Binder replacements against the pyruvoyl-dependent arginine decarboxylase AaxB

The site on bacterial AaxB posed a problem of mixed chemistry: leucine, isoleucine, valine and phenylalanine side chains lay among charged groups, asparagines and polar backbone. A binder had to cover the greasy patches without stranding the polar atoms beside them. All structures and binding outcomes here were computed, not measured.

Target sequence: MEQTPNAVWASAGAAEGDTELNAFDNALLAAQVGNLNLIRISSVLPQNATVLDQPPQITPGSLVPTVYSVHVSARPGETVAAAVGIGVAEGSHGMIYESHGTSLDEVEASVRQMIDEGFARRGLCLKEVIVRSIEHKVERIGCAVAAVVLWWR

Starting 91-residue minibinder: GRERLAEAVERIVRRVREEARRIEDPEEIRRLLRAAFREIRREARRAKRRGDLKLAQYERAAELIFALYMELPGQEREFSEGFRELKRVIR

Modelled complex:
């Protein structure tokens, strides 16, 4: 029996680390997705997916479909930022987009613009927009991540 | 120059894909995957020692491994364990 995920959860996290990969792993932990094996997927929100308020219970080590963005920097004083957005449609599938960069306001605006453009191009009816984002001022090596995990409740 | 992690993983994944096509026994495929992940970890350790283990390289490597996972149904445990062990090397 084939099933599409019926639940999504959006989160964001940021952290420092001793290497780029360590900072990334720590940021994923801060976003409450650090004990999962994230599988990067494209931007489609399954129709009628429930948007969760809490992280879904997922067995550590699971392979989890995820839309995410990540920004890492080893330049002290630089800002790293990441955002994800969920465009919930009326009567159809929706869309999930991500952005990253050096400004929280810019990455949030970029995600909202991607949602508006994606819905307009597809002729979809936009019902709701949900954005999660974070920024972090780098101390040594910093990383910001924003993610939407797709799962089954 | 030295092969970067993503290039090494691409070569390993390609070889596994070709060899797995000739294997019907799931246990033989599991052994092939364990050997492949050991090789991938060896390459990741080499890249880490060189200071050449960048996030973009890991992301590309993970993408290649996931594509292989989608082609080899019934091997979820081996891939989950392989990714977990790879993350330990990277930390």
């Amino acid at each position: 029996m084939e099933q599409t995920p019926n639940a999504v959860w959006a989160s964001a996290g940021a952290a420092e680390g001793d290497t780029e990969l360590n900072a990334f792993d720590n940021a994923l932990l801060a976003a409450q997705v650090g004990n999962l094996n994230l599988i990067r997927i494209s931007s489609v929100l399954p129709q009628n997916a429930t948007v969760l308020d809490q992280p879904p219970q997922i067995t550590p080590g699971s392979l989890v479909p995820t839309v995410y963005s990540v920004h890492v920097s080893a330049r002290p004083g630089e800002t790293v930022a990441a955002a994800v957005g969920i465009g919930v449609a009326e009567g159809s599938h929706g869309m999930i987009y991500e952005s990253h960069g050096t400004s929280l306001d810019e990455v949030e605006a970029s995600v909202r613009q991607m949602i508006d453009e994606g819905f307009a191009r597809r002729g979809l009816c936009l019902k709701e927009v949900i954005v999660r984002s974070i920024e972090h001022k780098v101390e040594r090596i910093g990383c910001a991540v924003a993610a939407v995990v797709l799962w089954w409740r | 120059g030295r092969e970067r992690l993503a290039e090494a993983v691409e070569r390993i994944v390609r070889r596994v894909r070709e060899e797995a096509r000739r294997i019907e026994d799931p246990e033989e495929i599991r052994r092939l995957l364990r050997a492949a992940f050991r090789e991938i970890r060896r390459e990741a350790r080499r890249a880490k020692r060189r200071g050449d283990l960048k996030l973009a390289q890991y992301e590309r490597a993970a993408e290649l491994i996931f594509a292989l996972y989608m082609e080899l149904p019934g091997q979820e445990r081996e891939f989950s364990e392989g990714f977990r062990e790879l993350k330990r090397v990277i930390r």

The binder met the target mainly through its third and fourth helices. Each trial was built on the incumbent, the best design up to that point, and every replacement was in the binder.

Trial 1 made Y58I+F66W, and the predicted hold on the target was looser. In helix 3, Y58 had rested against target L21 and F66 against target I39. The variant could not be placed with confidence, so its contacts were unknown. Either the lost tyrosine ring or the bulkier tryptophan could have been responsible.

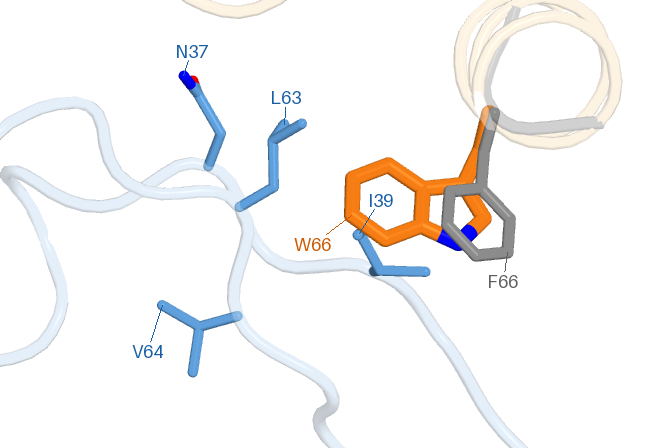
F66W, overlaid on the earlier design's pose, with target N37, I39, L63 and V64; in close-ups the old side chain is gray, the new one orange and target residues blue. Throughout, dashed lines are the polar contacts of just the one model drawn; some don't hold up in repeat predictions, and the text doesn't count them.

In trial 2, E59D+F83K showed a predicted loss of affinity. E59, in helix 3, had formed a salt bridge with target R40, and F83, in helix 4, had lain against target N37 and L63. No reliable pose emerged. Aspartate shortened the acid's reach and lysine put charge where a ring had been, but their effects could not be separated.

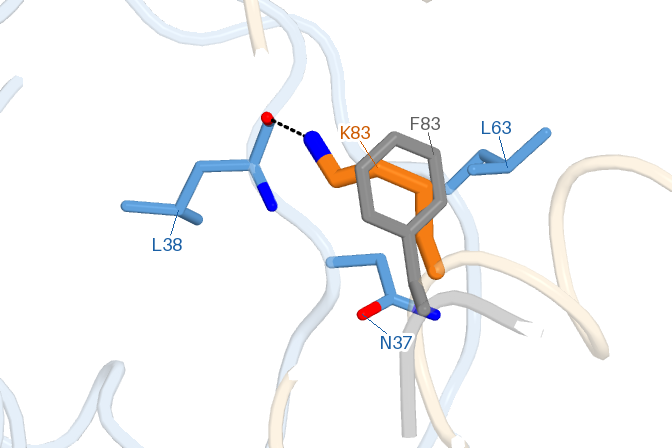
F83K with target N37, L38 and L63.

Trial 3, E59H+F83T, was predicted to be detrimental to binding. It gave up both the acid facing target R40 and the ring covering target N37 and L63. With the pose uncertain, there was no evidence that histidine or the small threonine could stand in.

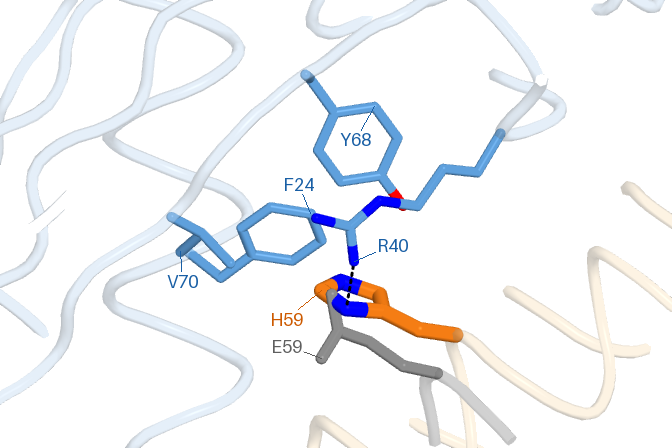
E59H with target F24, R40, Y68 and V70.

Given L55N, the trial 4 variant was expected to fall short of the incumbent. L55, in helix 3, had nestled against target F24, V70 and V72 while its backbone hydrogen-bonded to target E20. The new pose was unresolved, but a short polar amide seemed a poor match for that hydrophobic patch.

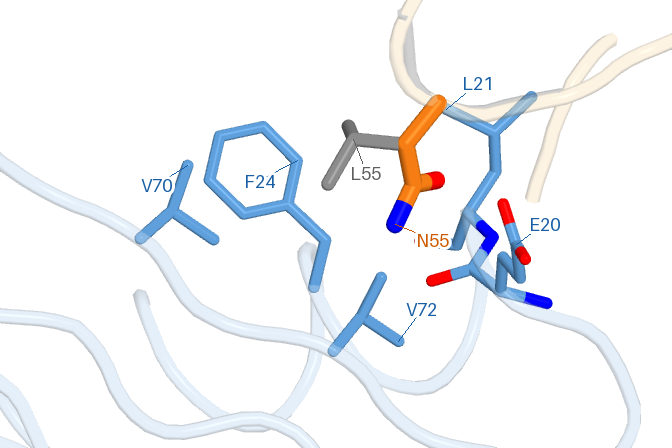
L55N, overlaid on the earlier design's pose, with target E20, L21, F24, V70 and V72.

With L55M in trial 5, the binder was predicted to bind worse, and its placement was unreliable. Methionine kept a nonpolar side chain available for target F24, V70 and V72. Together with trial 4, this suggested that leucine's branched shape mattered as well as its hydrophobicity.

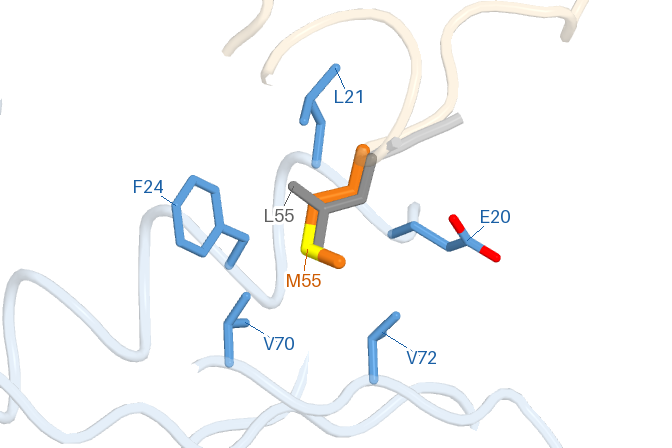
L55M with target E20, L21, F24, V70 and V72.

For S80L, in trial 6, computed binding strength shrank. S80, in helix 4, had hydrogen-bonded to the backbone of target G61. Leucine had no hydroxyl to offer and may have crowded that loop, though no trustworthy pose was available to show it.

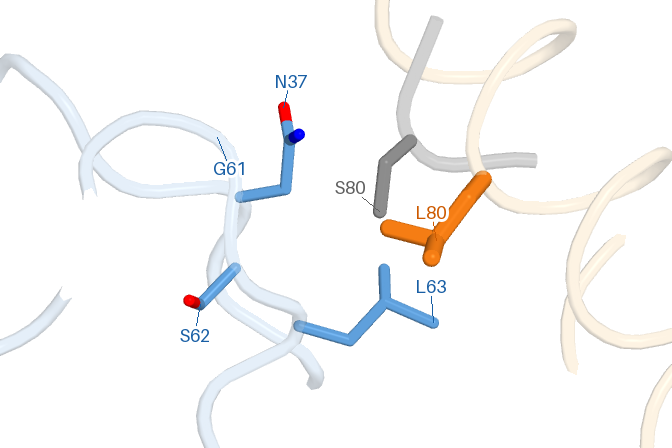
S80L with target N37, G61, S62 and L63.

Trial 7 made F66L+F83Y, and the modelled hold was looser. The phenylalanines had covered target I39 and target N37 and L63, respectively. Both replacements were conservative, one trimming a ring to an aliphatic chain and the other adding a hydroxyl, yet the binder found no dependable position. Neither could be blamed individually.

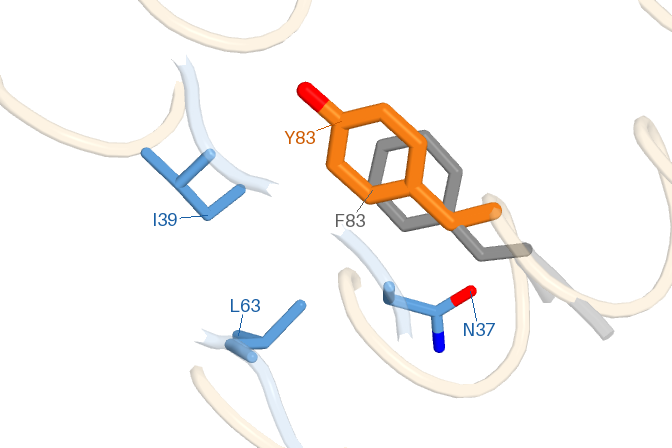
F83Y with target N37, I39 and L63.

In trial 8, E59N showed a predicted loss of affinity. The neutral amide could not reproduce the salt bridge to target R40, and the pose was uncertain. A plausible reading was that it gave up an interaction while supplying nothing in exchange.

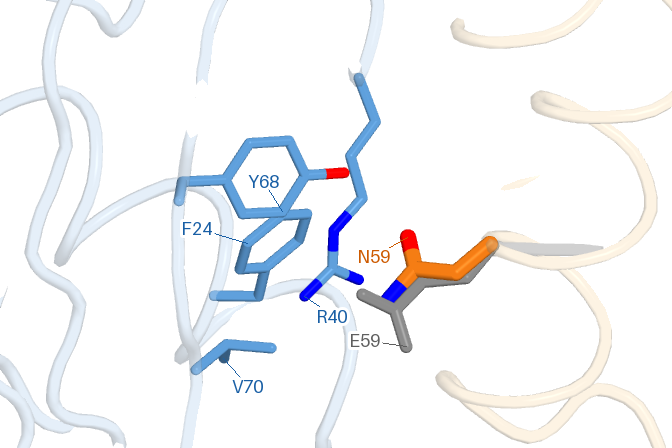
E59N with target F24, R40, Y68 and V70.

Trial 9, K54N+Y58L, was likely detrimental to binding, by prediction. K54, in the loop before helix 3, had only grazed target E20, while Y58 had leaned on target L21. Removing a positive charge near the acid or removing the ring might have cost binding; the variant gave no firm pose to distinguish them.

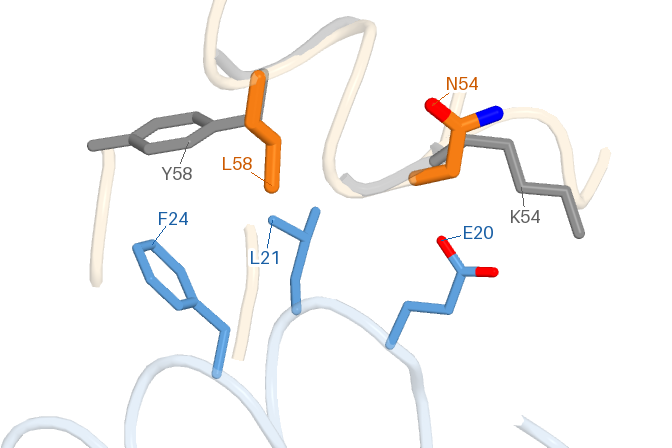
Y58L and K54N, overlaid on the earlier design's pose, with target E20, L21 and F24.

Given K87E, the trial 10 variant was expected to bind less well than the incumbent. K87, in helix 4, had hydrogen-bonded to target N37 and the backbone of target L36. Glutamate reversed the charge and could not donate hydrogen bonds. Its contacts remained undetermined.

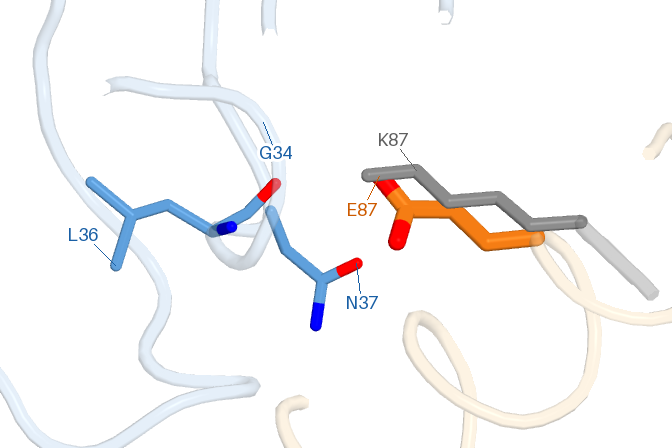
K87E with target G34, L36 and N37.

With K87M in trial 11, predicted binding was about the same, and the starting design remained the incumbent. Methionine lost both hydrogen bonds but settled against target D25. Those bonds therefore appeared replaceable, and glutamate's trouble may have been its negative charge near that aspartate.

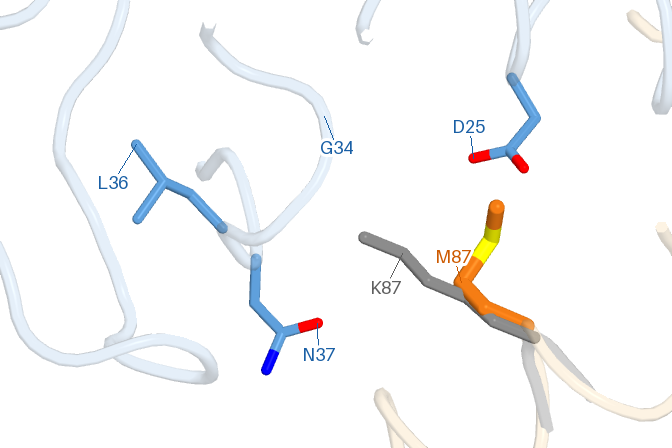
K87M with target D25, G34, L36 and N37.

For I90L, in trial 12, predicted binding strength grew, and the variant became the incumbent. I90, near the end of helix 4, had packed against target L21, whereas leucine only brushed it. The contacts did not explain the gain, although leucine generally suits helices better than isoleucine does.

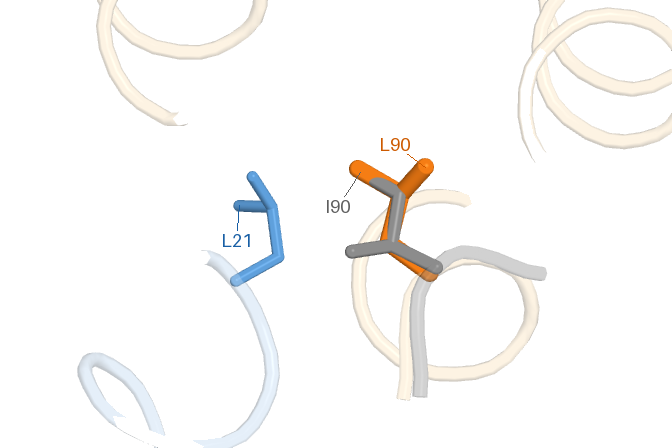
I90L with target L21.

Trial 13 added E76R+F79L, and the predicted hold was far looser. Both helix 4 residues had made only glancing contact with target L63, and the variant's position was unclear. Such light contacts did not account for so large a loss. The charge reversal or the missing ring might have disturbed the binder itself.

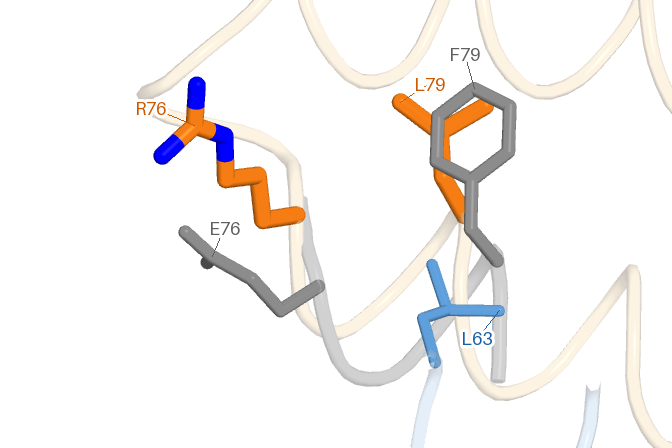
E76R and F79L with target L63.

In trial 14, R84T showed a large predicted gain in affinity and joined I90L in the incumbent. R84, in helix 4, had scarcely reached target N37, while threonine hydrogen-bonded to it. A short side chain with a well-placed hydroxyl apparently suited that amide better than a long, flexible cation.

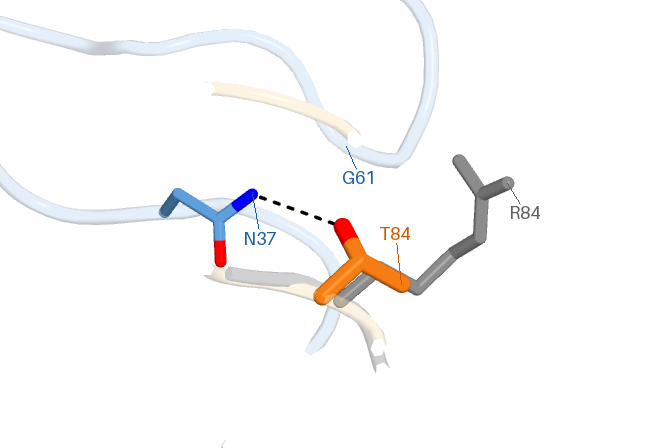
R84T with target N37 and G61.

Trial 15, E59L+F66E, was predicted to benefit binding and was carried forward. Position 59 traded its salt bridge with target R40 for leucine packing against target F24. E66 kept the contact with target I39 and added a hydrogen bond to the backbone of target R40. Elsewhere, binder L55 gained packing on target E20 and lost it on V70, and binder E76 closed onto target L63. Neither replacement could take sole credit, but the pair showed that the salt bridge was dispensable when other contacts were supplied.

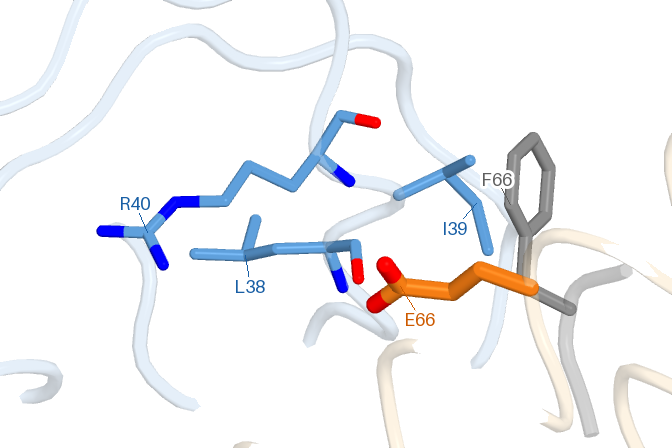
F66E with target L38, I39 and R40.

The best design overall carried E59L+F66E+R84T+I90L. It had a confidently modelled interface and was predicted to bind far better than the start.

Final sequence: GRERLAEAVERIVRRVREEARRIEDPEEIRRLLRAAFREIRREARRAKRRGDLKLAQYLRAAELIEALYMELPGQEREFSEGFTELKRVLR

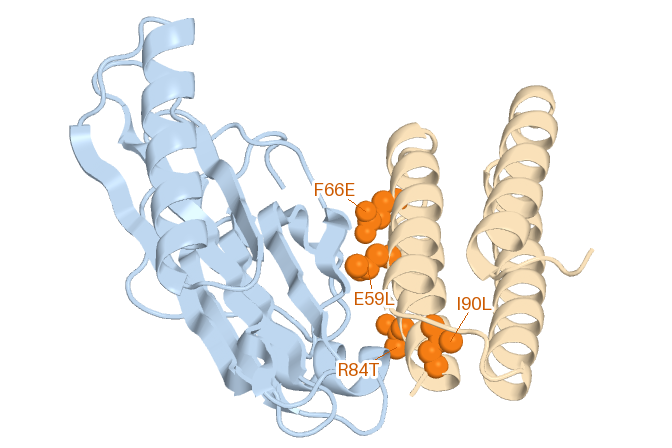
The whole final complex, with the target pale blue, the binder pale orange and side chains that differ from the start as orange spheres.

The predictions favored nonpolar cover for the target's helical face. Binder L53, Y58 and L90 met target L21, L55 met F24 and V72, and L59 also met F24. Leucine was preferred at 55 over both asparagine and methionine, and at 90 over isoleucine. At the edges, binder K54 and R91 formed salt bridges with target E20 and D25, respectively.

Along the target's strands and loops, the predictions favored aromatic packing flanked by hydrogen bonds: binder Y69 and F83 over target I39 and L63, small hydroxyl side chains at 80 and 84 for target G61 and N37, and E66, in combination with L59, for the backbone of target R40. Binder position 87 accepted lysine or methionine. They disfavored an acid at 87, leucine at 80, asparagine at 59 and, especially, E76R+F79L. Replacing Y58 or F83 also looked risky, although those positions were only ever changed alongside another.